Designing a nanobody against Jac1

The target is Jac1, a mitochondrial J-type co-chaperone from Schizosaccharomyces pombe.

Target sequence: FHSSSCQSEAKNFYKQFEGDISDPPPKGPFDIDLGALKSSYLRKMKTLHPDVAQGKDAALAQRDSAELSKAYNTLKAPLTRAEYILQLQGINPVSEDISNSDPEFLMEIMDVHENISASRDSPEKLLQLSQENQGRKVQEINEIRKAMESSNWDSALLYVNRLRYWNTIDKILHDL

Starting nanobody: EVQLVESGGGLVQPGGSLTLSCAASGSIFSINAMAWYRQAPGKKRELVAGITSGGSTVYADSVKGRFTISRDNAKNSVYLQMNSLRAEDTAVYYCAAYPWLSRGYDYWGQGTLVTVSS

The predicted pose of the binder on its target:
Amino acid sequence: FHSSSCQSEAKNFYKQFEGDISDPPPKGPFDIDLGALKSSYLRKMKTLHPDVAQGKDAALAQRDSAELSKAYNTLKAPLTRAEYILQLQGINPVSEDISNSDPEFLMEIMDVHENISASRDSPEKLLQLSQENQGRKVQEINEIRKAMESSNWDSALLYVNRLRYWNTIDKILHDL
Amino acid sequence: EVQLVESGGGLVQPGGSLTLSCAASGSIFSINAMAWYRQAPGKKRELVAGITSGGSTVYADSVKGRFTISRDNAKNSVYLQMNSLRAEDTAVYYCAAYPWLSRGYDYWGQGTLVTVSS
């Protein structure tokens, strides 16, 4: 069985959209044509909707539609896509906090948190901080793309961890 | 424009102490984050210590417990107290105003030489 061989292929999220999107790195690009992904998802979801099946077939269709939705939601966002690709490579994408080993990164994170706290009563400053954070996310995504397409998995993991921090910041700013 | 001027470098014996100062001047009266970097001959420039506008600090592992960064926002100044100095601390020390908030500007001083030699 599952001794390490094709378990990930049996549940490979990219396979659910085969023919509609490219293979993952290292064989294909990190970026996905999100329009093609969404179109594939919507078309496949229509054939799996429980309303068109009954009895035991309805239960299987519901399970299959849940799996398709999980695959879609994982692949459509750069962070979860990158984490999934690392998992395909046998790498745990959730690791211990590396900010303590990178004082420049830790400094950047602390400064951003302090500026958010100081700006809670200013919608204009919060919007600026959000725009700056989007820039940070784009930079990390670019480094992830470069690392994964060159099979540099240590760098990919590093930049995935950095992107996760900025996504957390993004949620904090959005929820204000 | 922001200008950064370091002072306080010099020759000191191992185990000695030295205080570096950096004053910021120019059109911007407040600087968000400030840091000290150093570059030894033949080596890449490295972060020594940083301080946010709110006073939070970070240190390179090699200087933790020996160096202390502080700032005086009223004077737009940052200081580096260096204690228990070692030969490997010999370097040119640079003050930087870090562009973390905008990523648009890096401001660097000219550097001040610290030599630790018996």

Numbering runs sequentially along each chain. The target site is helical and includes nonpolar P103, L106, M107 and M110, acidic E104, E108, D111 and E114, and a mixed stretch from K125 to Q139. All structures and effects on binding here are computed, so they are plausible guesses rather than measurements.

Replacements are always in the binder, and each mutant is built from and compared with the best design so far.

What do A60->M and S102->R do to predicted binding? Framework A60 has no steady target contact, and S102 in CDR3 grazes target E132.

Prediction: They strengthen it, and both carry forward. M60 brushes target P103, while R102 sits near the like charge of target R136. These contacts do not explain the gain.

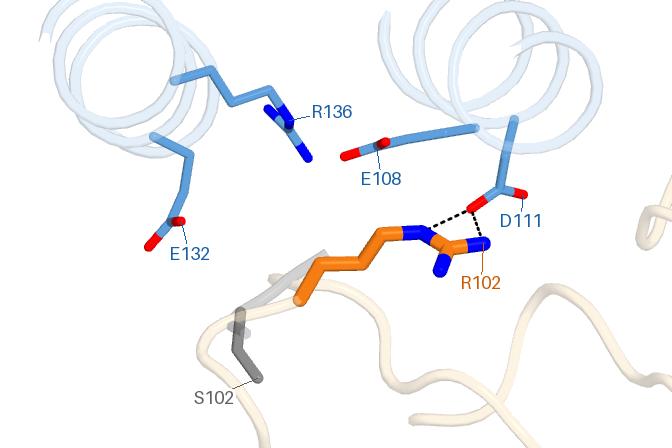
S102->R, with the old side chain gray, the new one orange, and target E108, D111, E132 and R136 blue. Each close-up shows one of several predicted models, with close polar atoms joined by dashes; the text follows the consensus of the predictions, so the two can differ.

Would a mutant with T52->Y and W100->N be predicted to bind less well? T52 in CDR2 rests against target M110, D111 and E114, hydrogen-bonding to E114. W100 in CDR3 lies against target N115 and K125.

Prediction: Yes, far less well. No reliable binding pose emerges. Tyrosine may crowd a snug position, or asparagine may supply too little surface, but the two effects cannot be separated.

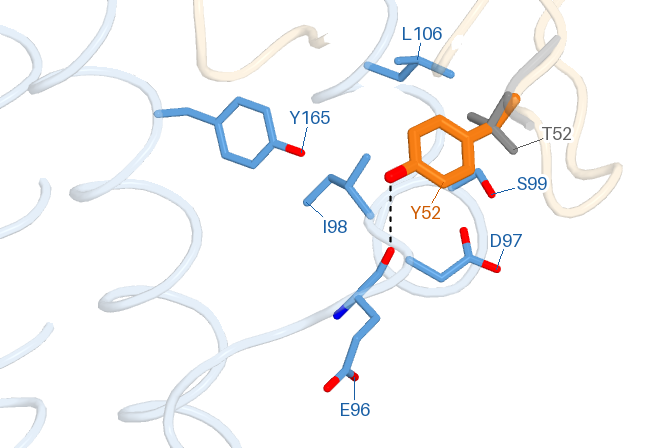
T52->Y, with the old binder overlaid on the new pose, near target E96 to S99, L106 and Y165.

Is a mutant with M34->L, S53->K and R102->S expected to retain less affinity? Binder M34 and S53 lightly touch target M107 and E114, respectively, and R102 is near target R136.

Prediction: Yes, it retains far less. The binder cannot be placed with confidence, so contacts offer no explanation.

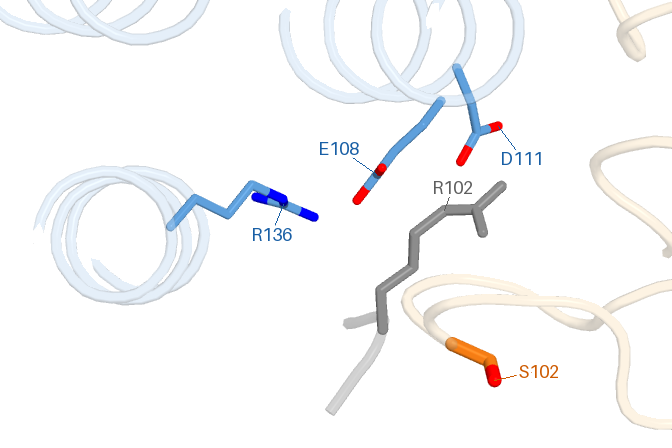
R102->S with target E108, D111 and R136.

If I31->R, M34->L and R102->S were the only differences, would modelled binding remain the same? I31 in CDR1 has no steady contact, M34 grazes target M107, and R102 neighbors target R136.

Prediction: No, it would increase slightly, and all three carry forward. R31 approaches the like charge of target K125, L34 still grazes target M107, and S102 brushes target Q139. The previous mutant shares two of these replacements, which suggests that S53->K is its problem, although position 31 also differs.

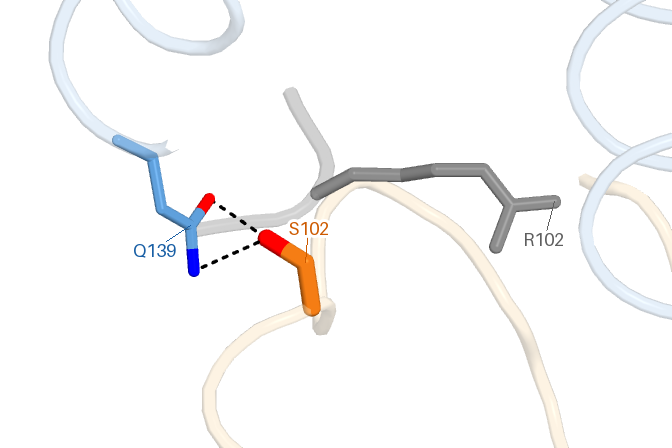
R102->S, with the old binder overlaid on the new pose, beside target Q139.

Do R31->I and A97->R improve or worsen predicted binding? R31 is near target K125, and A97 in CDR3 has no steady contact.

Prediction: They worsen it. Neither new residue engages the target steadily, although binder A33 and Y98 gain contacts with target D111 and E104, respectively. Arginine may fit poorly at the base of CDR3, but the contacts leave the cause open.

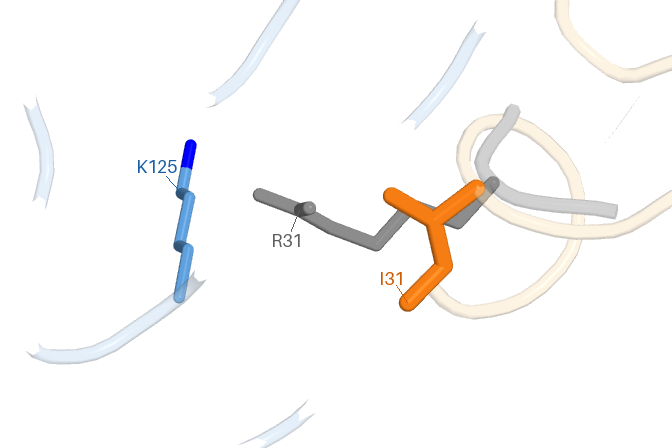
R31->I with target K125.

R31->I with S56->R: keep or toss? R31 neighbors target K125, while S56 in CDR2 touches target M110 and hydrogen-bonds to target E114.

Prediction: Toss; binding worsens. R56 forms a salt bridge with target E114, but the pose shifts. Despite some new contacts, binder S53 loses its hydrogen bonds to target D111, and binder Y37 its packing against target E104. The salt bridge may not repay that rearrangement.

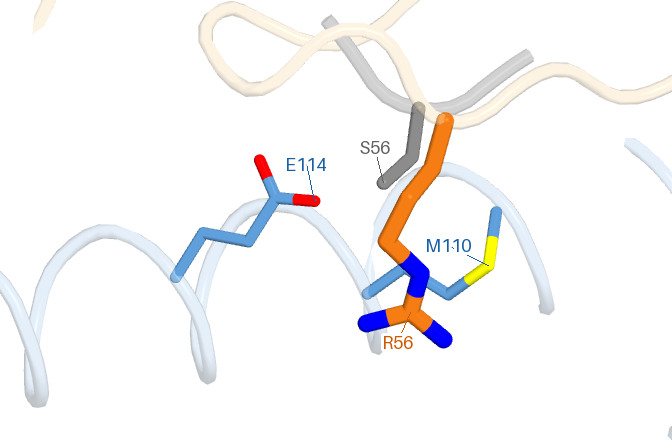
S56->R with target M110 and E114.

What do R31->I and L101->R do to computed binding? R31 lies near target K125, and L101 in CDR3 currently has no steady contact.

Prediction: Nothing notable; binding holds steady, and neither is adopted. R101 pairs with target E143 but also approaches target R162, so attraction and repulsion may cancel.

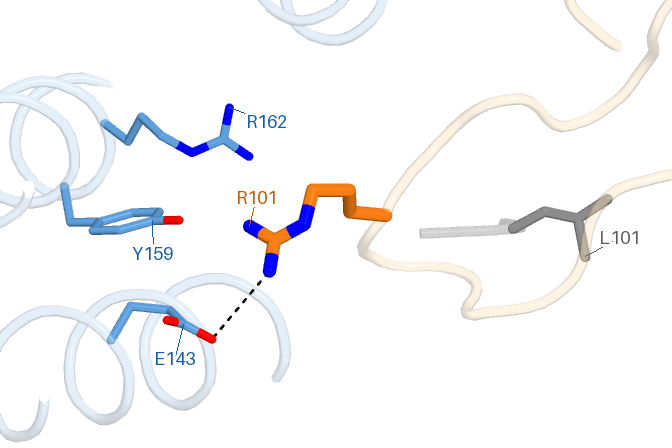
L101->R, with the old binder overlaid on the new pose, near target E143, Y159 and R162.

Would a mutant with G50->W and V58->R in CDR2 be expected to bind less well? G50 grazes target M107, and V58 sits against target L106 and M107.

Prediction: No, about as well, and neither is adopted. In a different pose, W50 meets target L106 and I109, and R58 meets target L106 and M110. This seems to exchange one way of covering the nonpolar patch for another.

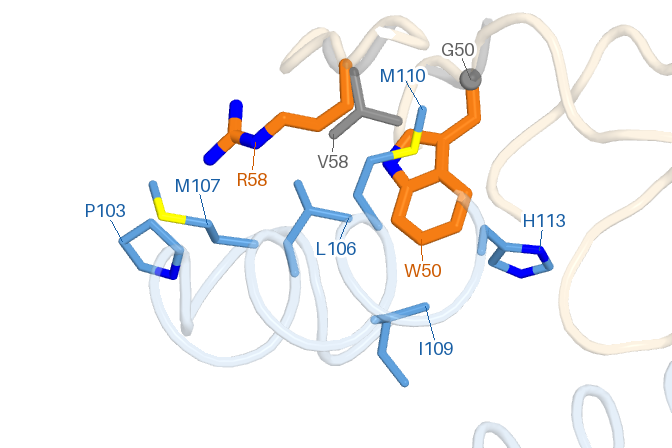
V58->R and G50->W, with the old binder overlaid on the new pose, near target P103, L106, M107, I109, M110 and H113.

Is a mutant with S27->F, I28->T and N32->Y predicted to retain less affinity? None of these CDR1 residues touches the target steadily.

Prediction: No, it retains about the same, and the best design so far stands. Binder W100 and R103 gain contacts, but the new side chains stay off the interface, which probably explains the tolerance.

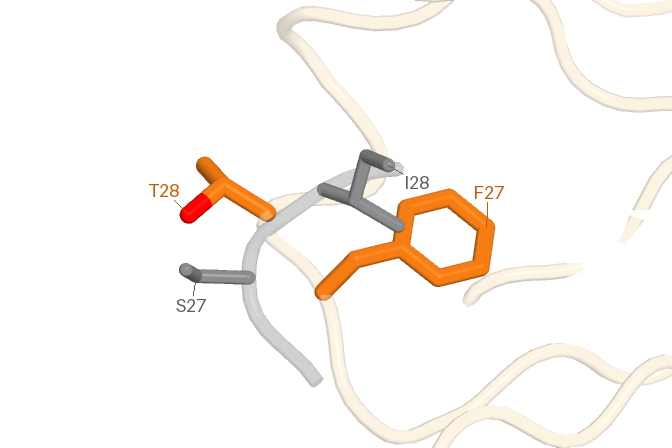
S27->F and I28->T, with no target residue close enough to draw.

If R31->I and Y98->R were the only differences, would modelled binding remain the same? R31 is near target K125, and Y98 in CDR3 leans on target M107.

Prediction: No, it would increase, and both carry forward. R98 forms a salt bridge with target D111, which loses its hydrogen bonds to binder S53. Binder N32 gains a hydrogen bond to target N115, and W100 settles against target K125 and L129. Earlier mutants containing R31->I bring no gain, so the new charge pair is the likelier cause, though it is never tested alone.

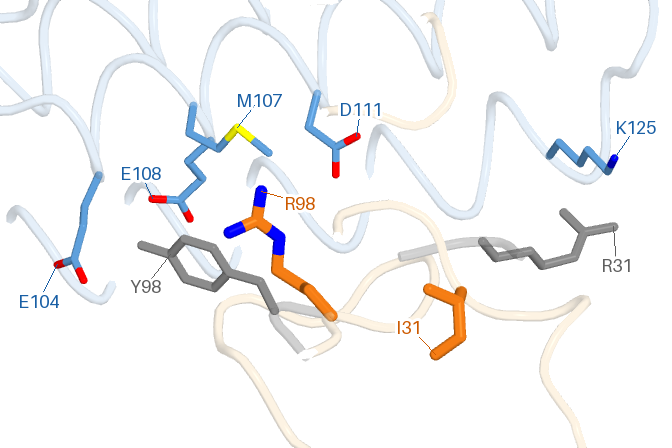
Y98->R and R31->I with target E104, M107, E108, D111 and K125.

Do S27->F and L101->Y improve or worsen predicted binding? S27 has no steady contact, while L101 now rests against target Q128 and L129.

Prediction: They worsen it. F27 stays off the interface, and Y101 keeps target Q128 but loses L129. Among other contact changes, binder N32 loses its bond to target N115. The larger ring may fit this spot less well than leucine.

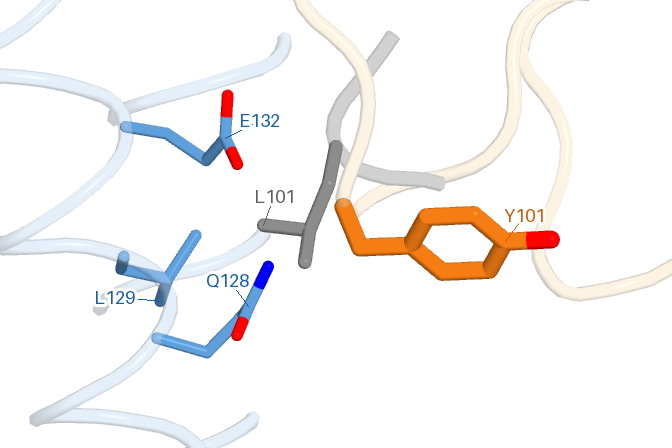
L101->Y with target Q128, L129 and E132.

W100->I with L101->A: keep or toss? W100 covers target N115, K125, Q128 and L129, and L101 shares the latter two.

Prediction: Toss; binding worsens greatly. I100 makes only a backbone hydrogen bond to target N115, A101 just grazes target Q128 and E132, and binder R103 loses its salt bridge to target E132. The smaller side chains probably leave too much of this surface uncovered.

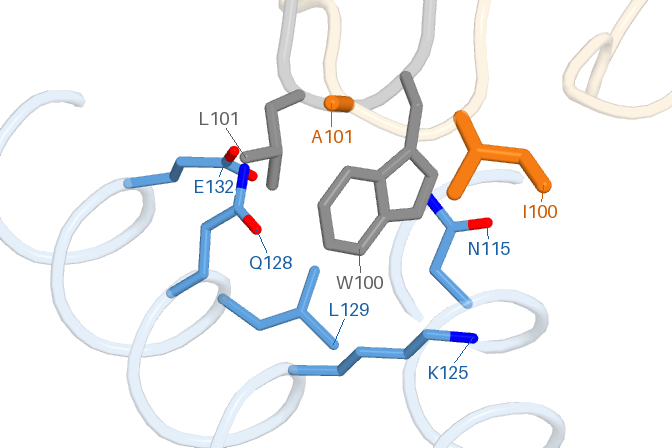
W100->I and L101->A with target N115, K125, Q128, L129 and E132.

What do I28->T and I31->S do to computed binding? Neither isoleucine has a steady target contact.

Prediction: Nothing notable, and neither is adopted. The new residues also stay clear of the target. Binder S53 regains hydrogen bonds to target D111 while N32 loses its bond to target N115, possibly an even trade.

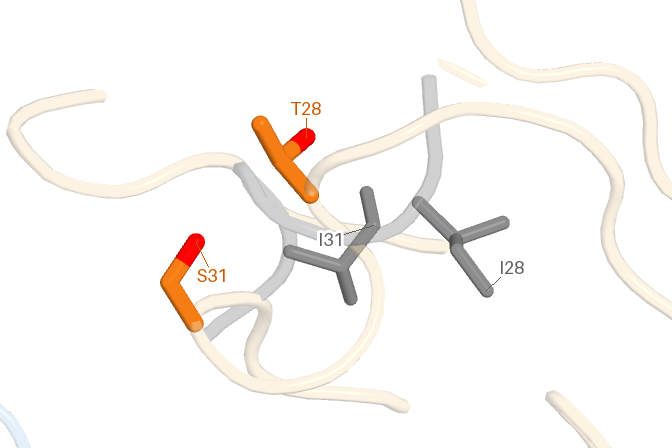
I28->T and I31->S, with no target residue close enough to draw.

Would a mutant with R98->Y, S102->R and R103->S be predicted to bind less well? R98 pairs with target D111, and S102 grazes target R136. Binder R103 lies along target E132, G135 and R136, with a salt bridge to E132 and a hydrogen bond to target Q139.

Prediction: Yes, less well. The pose shifts, Y98 hydrogen-bonds to target E104, and S103 has no steady contact. R102 pairs with target E108 but nears target R162. Its new salt bridge apparently cannot make up for those lost.

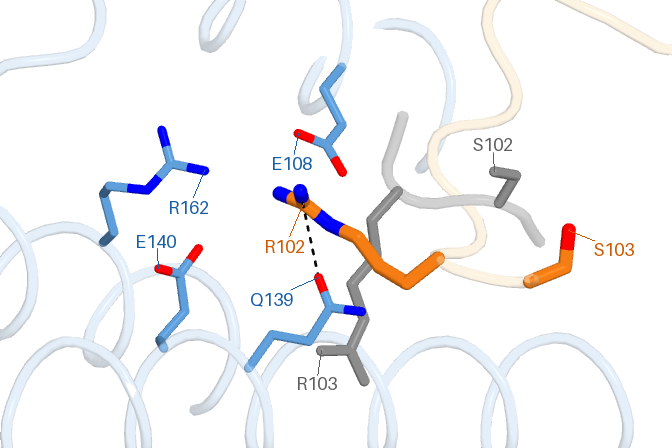
R103->S and S102->R, with the old binder overlaid on the new pose, near target E108, Q139, E140 and R162.

The best design overall is the mutant made with R31->I and Y98->R: EVQLVESGGGLVQPGGSLTLSCAASGSIFSINALAWYRQAPGKKRELVAGITSGGSTVYMDSVKGRFTISRDNAKNSVYLQMNSLRAEDTAVYYCAARPWLSRGYDYWGQGTLVTVSS

It differs from the start by M34->L, A60->M and Y98->R, since positions 31 and 102 have reverted. It is predicted to bind far better than the start, with moderate confidence in the modelled interface.

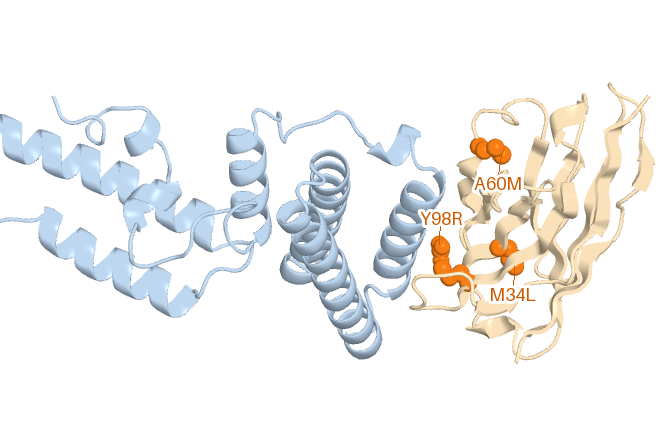
The final complex, with the target pale blue, the binder pale orange, and side chains that differ from the start as orange spheres.

The predictions favor a binder that covers the target's nonpolar patch and supplies partners for the acids beside it. Binder L47 and V58 provide nonpolar cover around target P103, L106 and M107, and Y37 hydrogen-bonds to target E104. Small, polar T52 and S56, with the backbone of G54, hold target E114, while N32 bonds to target D111 and N115.

In CDR3, the predictions favor arginines at 98 and 103, facing target D111 and E132, with a large aromatic at 100 and leucine at 101 against target Q128 and L129. Binder positions 27, 28 and 31 appear tolerant. Mutants that enlarge 52, 53, 56 or 97, or shrink 100, are predicted to bind worse, although each carries other replacements too. A new salt bridge is not enough by itself, and it seems least useful when it shifts the pose or brings like charges together.